Researcher: The target is a spermidine N(1)-acetyltransferase from Bacteroidota, possibly just one domain: MIYHSILETPEIALRAIEPEDIELLYRWENNSEVWIISSTIAPFSRDILKKYIENSHLDIYSIKQLRLMIDCKKTKNTIGAIDLYNFDPHNRRTGVGIFVEPQFSAQGYGEKSLRCVLEYCKDVLFLDQVYSEITSINTPSLELFKKVGFETNGMKKSWIKTPDGYIDEYILQYIF

The starting design is a 64-residue minibinder: MSPYEEFMELMDQGKYKEADELTEKVQKEVKNSDDPDLWLIYVAMEQVMFAHSKDPEFKEKLKQ

The predicted pose of the binder on its target:
Amino acid sequence: MIYHSILETPEIALRAIEPEDIELLYRWENNSEVWIISSTIAPFSRDILKKYIENSHLDIYSIKQLRLMIDCKKTKNTIGAIDLYNFDPHNRRTGVGIFVEPQFSAQGYGEKSLRCVLEYCKDVLFLDQVYSEITSINTPSLELFKKVGFETNGMKKSWIKTPDGYIDEYILQYIF
Amino acid sequence: MSPYEEFMELMDQGKYKEADELTEKVQKEVKNSDDPDLWLIYVAMEQVMFAHSKDPEFKEKLKQ
């Protein structure tokens, strides 16, 4: 079982959501200025995934997301999350979003985590590409994704309505 | 019985080594397939295995 080593480095570990993470996720969603994981899909903990499967003859086509928590090994804190969303089995692609708490930003944790998840997408999930949709005003996220090797290949003009008007949204891709 | 149903029965019985072996079998098939249904089955199995990955009992039984 090799995928466990892909999701772990000396500095960070990527893990499934556990019930204990609910308080932390609520705190992050109330932090209005930081890019937050927009997905509200149920956590993928052992208990939740088991209950989800047990409670229905699940249509496996409804499984569209995987959420990973980012643990910092140095501080032993959970410092962020990665969301794989819009799984597309036919086109072998997924969307990716990442959030790192501001106090842990600019320390390389986002880069390390994103590189781990890209390797997981390629070598474990057999995806052919990963993409991200990042608003034009989210400069830290744009810089992070470009640093990792994503290319800006599209822009949706006036895509997101804000109180101050519309802003553009970029489409970034990492093609394996 | 589908591979996913067989997998879930093994997991429910605590037969984690057998479930892992079935997952590896399906993984080999997915690696060389364009079938989106097989991919979804594999990803579902992978997500269940991943959710168990930090459980000490799971780790211990997987090595037996």
């Amino acid at each position: 079982m090799i995928y466990h080593s892909i999701l772990e480095t000396p500095e960070i570990a990527l893990r499934a959501i556990e019930p204990e993470d609910i308080e932390l996720l609520y705190r992050w969603e109330n932090n209005s200025e930081v890019w937050i994981i927009s997905s509200t899909i149920a956590p993928f903990s052992r208990d939740i995934l088991k209950k989800y499967i047990e409670n229905s003859h699940l249509d496996i086509y409804s499984i569209k997301q995987l959420r990973l928590m980012i643990d910092c090994k140095k501080t032993k804190n959970t410092i962020g999350a990665i969301d794989l969303y819009n799984f597309d089995p036919h086109n072998r692609r997924t969307g990716v979003g990442i959030f790192v708490e501001p106090q842990f930003s600019a320390q390389g944790y986002g880069e390390k985590s994103l590189r781990c998840v890209l390797e997981y997408c390629k070598d474990v999930l057999f995806l052919d590409q990963v993409y991200s949709e990042i608003t034009s005003i989210n400069t830290p996220s744009l810089e992070l994704f470009k640093k990792v090797g994503f290319e800006t290949n599209g822009m949706k003009k006036s895509w997101i309505k804000t109180p101050d008007g519309y802003i553009d949204e970029y489409i970034l891709q990492y093609i394996f | 019985m589908s591979p996913y149903e067989e997998f879930m029965e093994l997991m429910d019985q605590g037969k984690y080594k057998e479930a892992d072996e079935l997952t590896e079998k399906v993984q080999k098939e997915v690696k060389n397939s364009d079938d989106p249904d097989l991919w979804l089955i594999y990803v579902a199995m992978e997500q269940v295995m991943f959710a168990h990955s930090k459980d000490p009992e799971f780790k211990e039984k997987l090595k037996q």

Where do they meet?

Modeller: All the structures and outcomes here are computed, not measured. Binder helix 3 runs from the target's Pro89 and Phe87, past Val124, to Leu7 and Leu66. Helix 2 covers target Phe126, and helix 4 reaches target Met1. Each step mutates the working design, which is replaced only when predicted binding improves.

Researcher: Binder Asp34, in a loop, and Asp37, in helix 3, graze target Arg92 and Tyr61 respectively. Is Asp34 to Trp with Asp37 to Val an upgrade?

Modeller: No, it's a large predicted downgrade. No reliable pose emerges. Hydrophobic replacements may suit these peripheral positions poorly, though either could be responsible.

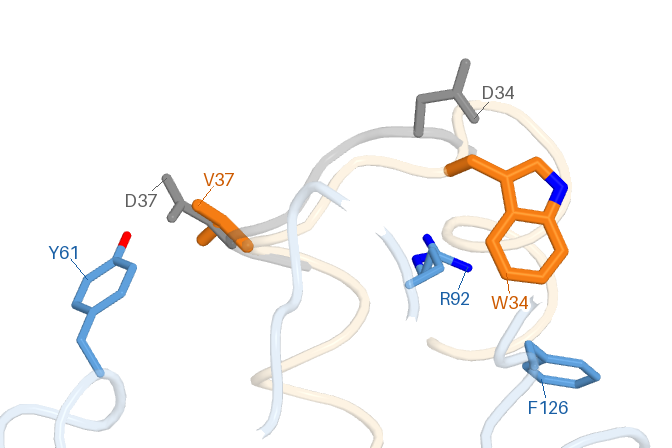
Asp34 to Trp and Asp37 to Val, overlaid on the earlier pose near target Tyr61, Arg92 and Phe126, with old side chains gray, new ones orange and target residues blue. Each close-up shows one of several predicted models, with close polar atoms joined by dashes; the description keeps to bonds found in a majority of the models.

Researcher: Binder Tyr4, in helix 1, has no stable contact. Tyr42, in helix 3, hydrogen-bonds to the target's Val124 backbone and rests on Phe126. Does Tyr4 to Ile with Tyr42 to Gln improve or worsen binding?

Modeller: It worsens predicted binding greatly, leaving the pose uncertain. Gln lacks Tyr42's ring and reach, a plausible cause, though Ile4 may contribute.

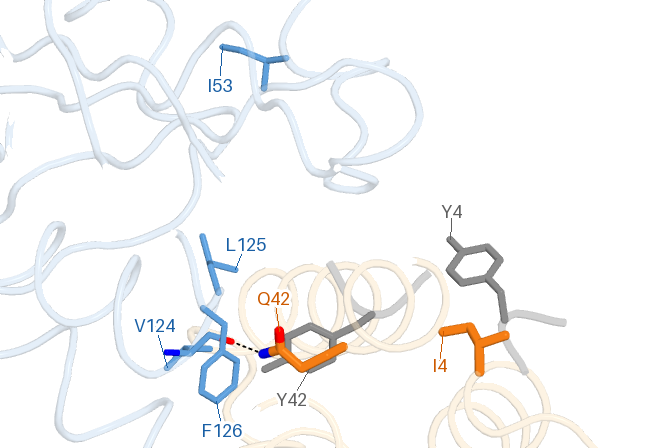
Tyr42 to Gln and Tyr4 to Ile, with target Ile53, Val124, Leu125 and Phe126.

Researcher: Pro36, early in helix 3, lies against target Pro89. Might Pro36 to Asn with Asp34 to Lys bind more poorly?

Modeller: Yes, poorer binding is expected. Asn36 touches target Pro89 and His90, binder Tyr4 hydrogen-bonds to the target's Leu58 backbone, and Lys34 still only grazes Arg92. Losing proline's rigidity, or putting positive charge near that arginine, may outweigh the gains.

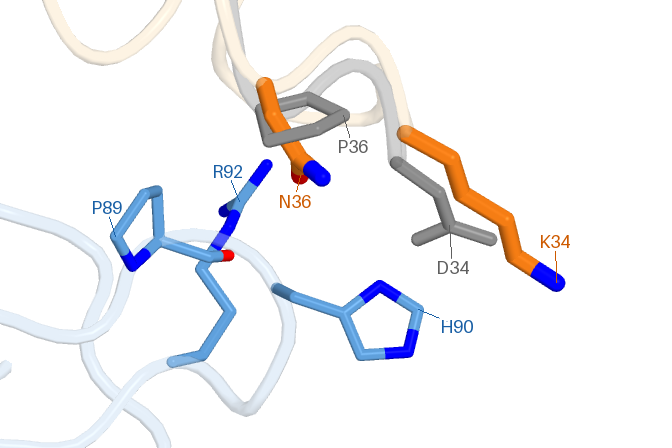
Pro36 to Asn and Asp34 to Lys, with target Pro89, His90 and Arg92.

Researcher: Lys31, in helix 2, leans on target Phe126, while Met49, in helix 3, brushes target Met1 and Tyr3. Is Lys31 to Gly with Met49 to Tyr an upgrade?

Modeller: No, the prediction is a steep downgrade, with no dependable pose. Glycine removes a packing side chain and may loosen the helix; tyrosine's share is unknown.

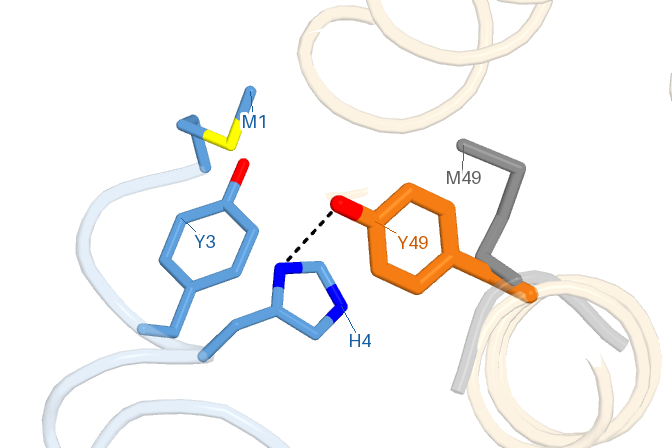
Met49 to Tyr, with target Met1, Tyr3 and His4.

Researcher: Gln27, also in helix 2, touches target Phe126. Does Gln27 to Pro help or hurt?

Modeller: It hurts predicted binding badly. Pro27 still meets Phe126, but the pose shifts, bringing binder Val30 to target Arg92 and binder Phe50 to target His4. Proline lacks a backbone NH and probably distorts the helix.

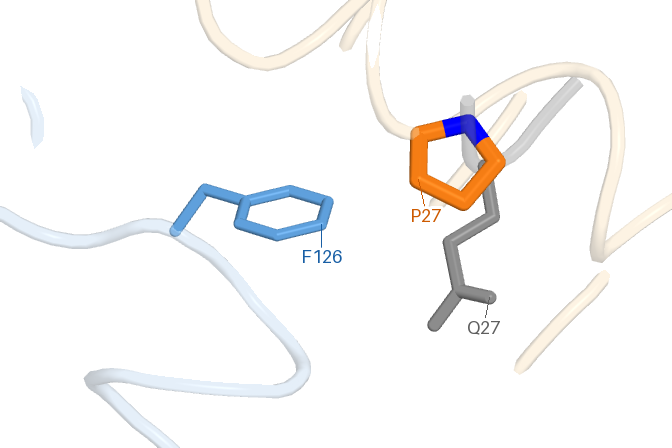
Gln27 to Pro, with target Phe126.

Researcher: Loop residue Asp55 makes no lasting contact. Might Asp55 to Leu with Met49 to Ala weaken binding?

Modeller: Yes, much weaker binding is expected, and the pose is unresolved. Contacts don't explain it; perhaps these residues support the binder's own shape.

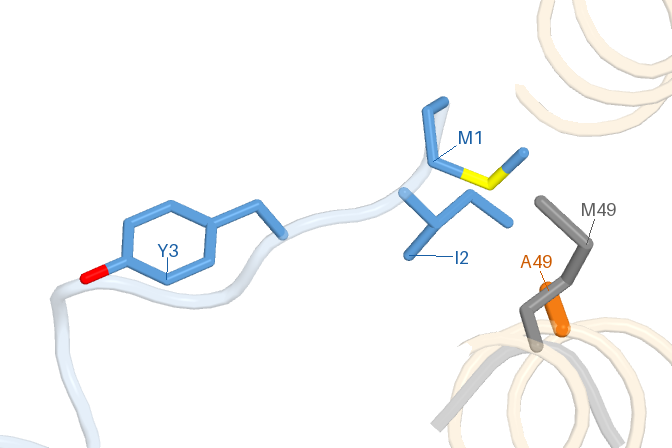
Met49 to Ala, with target Met1, Ile2 and Tyr3.

Researcher: Lys54, in the same loop, lies against target Arg15. Is Lys54 to Arg an upgrade?

Modeller: Yes, it's a predicted upgrade and joins the working design. Arg54 keeps the same partner, so contacts leave the gain unexplained. Flat guanidinium groups can stack despite their like charges, which may help.

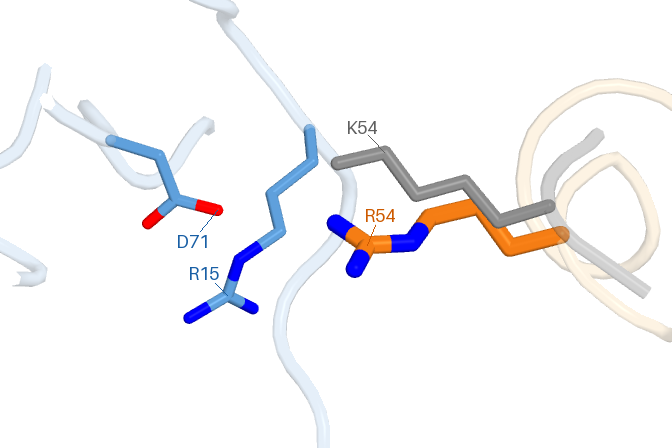
Lys54 to Arg, with target Arg15 and Asp71.

Researcher: Glu46, in helix 3, now hydrogen-bonds to target Tyr120 and touches Val124. Does Glu46 to Leu with Gln27 to Arg, beside target Phe126, improve or worsen binding?

Modeller: It improves predicted binding, so both carry forward. Arg27 keeps Phe126, adds target Tyr3 and hydrogen-bonds to the Asp123 backbone. Leu46 also packs against Tyr3. Binder Ser53 picks up target His4, while binder Ile41 leaves target Ile60. Arginine's reach and leucine's fit to a nonpolar patch could both contribute.

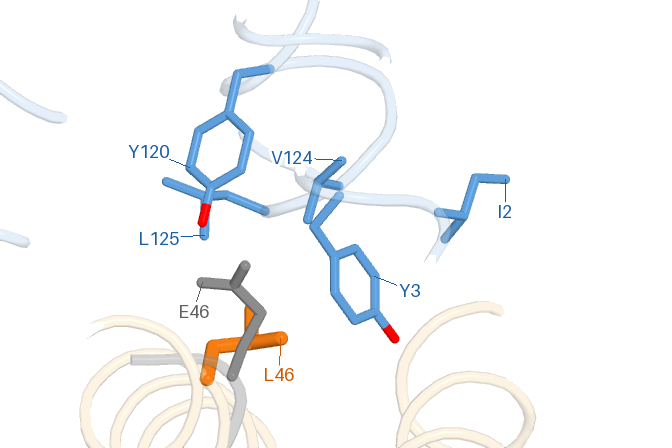
Glu46 to Leu, with target Tyr3, Tyr120, Val124 and Leu125.

Researcher: Ser53 ends helix 3 against target His4, and Lys59, in helix 4, has no regular partner. Might Ser53 to Ala with Lys59 to Gln bind more poorly?

Modeller: Yes, far poorer binding is expected. Ala53 loses His4 and Gln59 only skims it, although binder Arg54 gains a salt bridge to target Asp71. Serine's hydroxyl may matter, but this pair can't establish that.

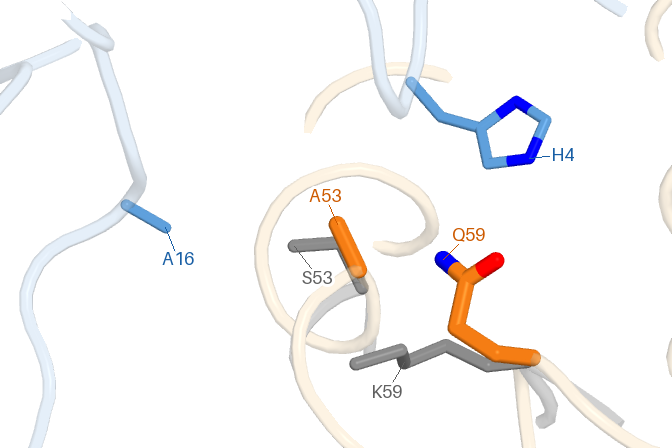
Ser53 to Ala and Lys59 to Gln, with target His4 and Ala16.

Researcher: Leu62, in helix 4, now just brushes target Met1. Is Leu62 to Ile an upgrade?

Modeller: No, it's a sideways move in the prediction, and isn't kept. Ile62 has no stable contact, and binder Phe50 and Ser53 lose target Leu66 and His4 respectively. So losing His4 alone needn't be costly.

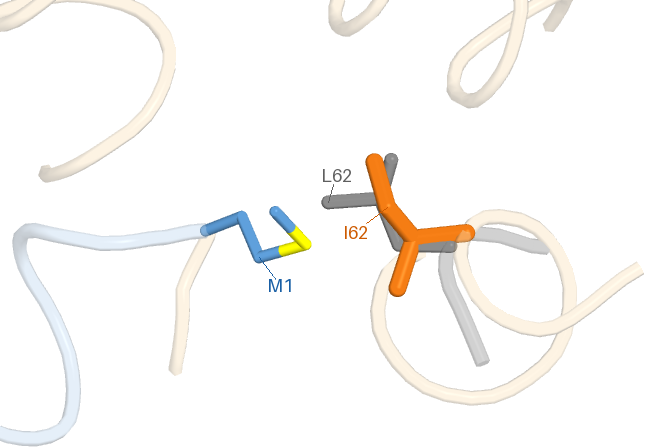
Leu62 to Ile, with target Met1.

Researcher: In helix 3, Gln47 hydrogen-bonds to the target's Gln65 backbone and touches Leu66. Phe50 contacts target Leu7, Arg15, Ala16, Leu66 and Leu68. Does Gln47 to Asn with Phe50 to Leu improve or worsen binding?

Modeller: It improves predicted binding, and both stay. Asn47 only grazes target Ile63, Gln65 and Leu66, while Leu50 keeps Leu7 and Leu66. Binder Leu46 gains target Val124, and Arg54 bridges to target Asp71. The smaller pair may let the helix seat better.

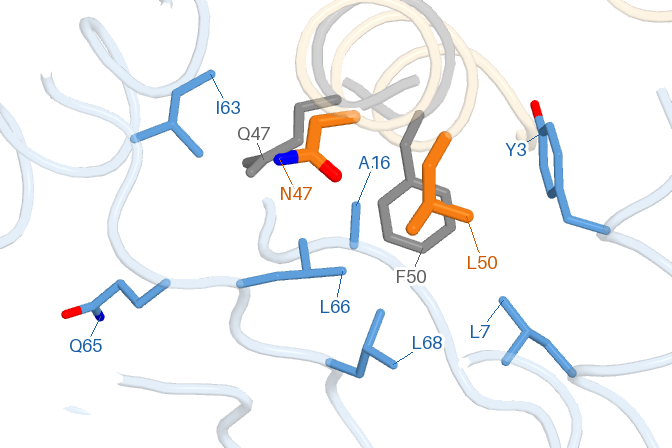
Phe50 to Leu and Gln47 to Asn, with target Leu7, Ala16, Ile63, Gln65, Leu66 and Leu68.

Researcher: Glu24, in helix 2, has no consistent contact. Might Glu24 to Asn weaken binding?

Modeller: No, binding is expected to be similar, so Glu24 remains. Asn24 merely brushes target Tyr3, probably too lightly to matter.

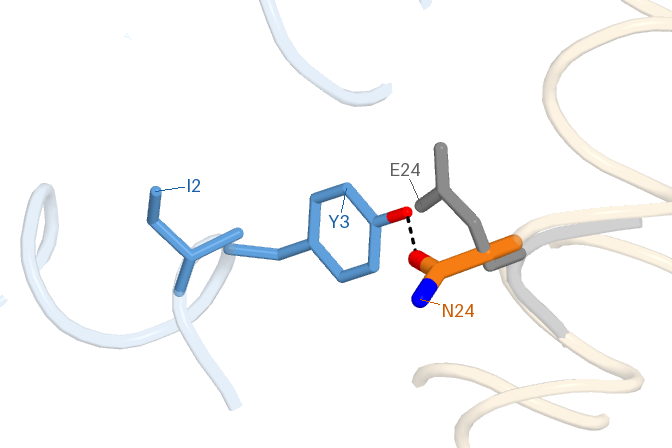
Glu24 to Asn, with target Ile2 and Tyr3.

Researcher: In helix 4, Phe58 now has no steady partner, while Leu62 rests on target Met1. Is Phe58 to Val with Leu62 to Phe an upgrade?

Modeller: No, it's a predicted downgrade. Phe62 keeps Met1 and Val58 gains nothing, so the contacts offer no explanation.

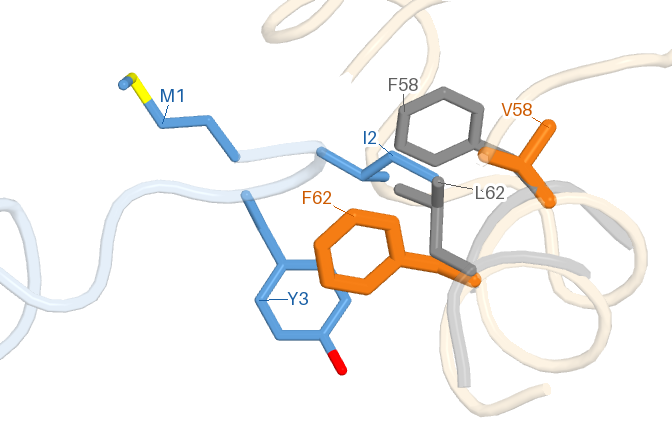
Leu62 to Phe and Phe58 to Val, with target Met1, Ile2 and Tyr3.

Researcher: Arg27 holds the target's Asp123 backbone and Phe126. Does Arg27 to Ile help or hurt?

Modeller: It hurts predicted binding. Ile27 keeps Phe126 but cannot make that hydrogen bond, a likely cost. Binder Leu46 and Arg54 also lose target Val124 and Asp71, despite new contacts with target Tyr3 and His4 elsewhere.

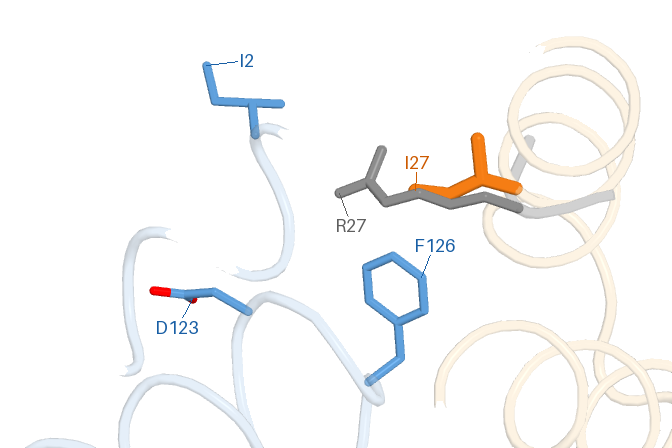
Arg27 to Ile, with target Ile2, Asp123 and Phe126.

Researcher: Might Arg27 to Leu, at that same spot, bind more poorly?

Modeller: Yes, far poorer binding is expected. Phe126 packing survives and binder Val43 gains target Leu125, but the Asp123 bond and Leu46's contact with Val124 disappear again. Leucine suits helices well, so the missing polar tip looks the likelier problem.

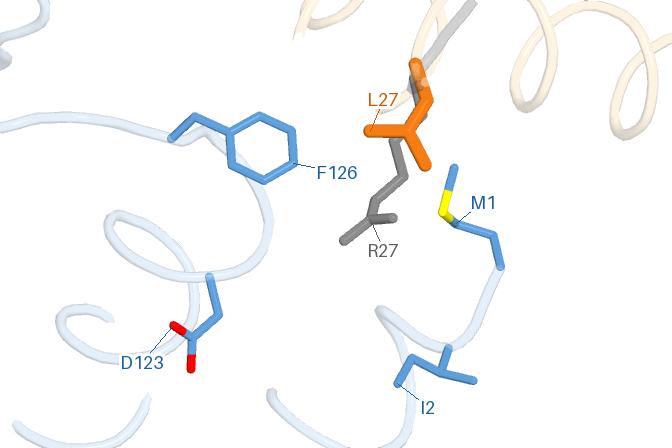
Arg27 to Leu, with target Met1, Ile2, Asp123 and Phe126.

Researcher: Phe58 still has no steady target partner. Is Phe58 to Ala alone an upgrade?

Modeller: No, it's a predicted downgrade. Ala58 makes no stable contact either. The ring may brace the binder itself, which would also fit the Val58 result.

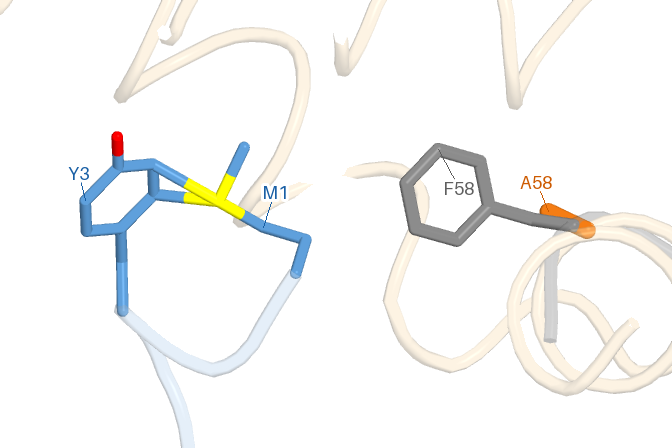
Phe58 to Ala, with target Met1 and Tyr3.

Researcher: In helix 3, Leu40 packs against target Tyr61 and Pro89, and Leu46 against Tyr3 and Val124. Does Leu40 to Tyr with Leu46 to Tyr improve or worsen binding?

Modeller: It worsens predicted binding sharply, with no trustworthy pose. One or both rings may be too bulky.

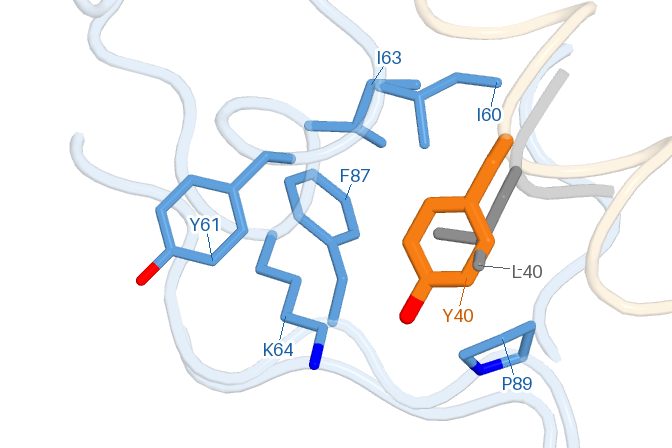
Leu40 to Tyr, with target Ile60, Tyr61, Ile63, Lys64, Phe87 and Pro89.

Researcher: Which design comes out best overall?

Modeller: The one carrying Gln27 to Arg, Glu46 to Leu, Gln47 to Asn, Phe50 to Leu and Lys54 to Arg: MSPYEEFMELMDQGKYKEADELTEKVRKEVKNSDDPDLWLIYVAMLNVMLAHSRDPEFKEKLKQ

It is predicted to bind far better than the start, with a confidently modelled interface.

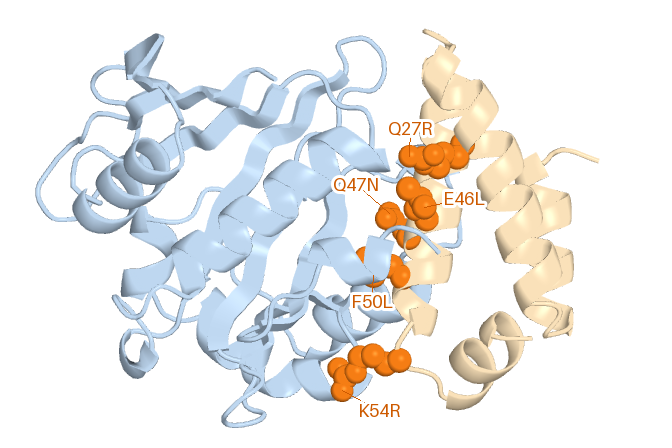
The final complex, target pale blue and binder pale orange, with side chains that differ from the start as orange spheres.

Researcher: What does this target want from a binder?

Modeller: The predictions favor nonpolar packing with well-placed polar anchors. Binder Trp39, never mutated, meets target Phe87, Pro89, Arg92 and Leu127 and hydrogen-bonds to the Leu125 backbone. Binder Arg27, Val30, Lys31 and Tyr42 surround target Phe126, with Arg27 and Tyr42 bonding to the neighbouring backbone. Leucines at binder positions 40, 46 and 50 cover hydrophobic patches, with the shorter Asn at 47, though all were varied only in pairs. Arginine is favored at 54, where it ends up bridging to target Glu18 and Asp71.

The predictions disfavor proline or purely hydrophobic side chains at 27, and shrinking Phe58. Paired mutations also caution against tyrosines at 40 and 46, glycine at 31, and replacing Asp34, Pro36, Tyr42, Met49 or Ser53.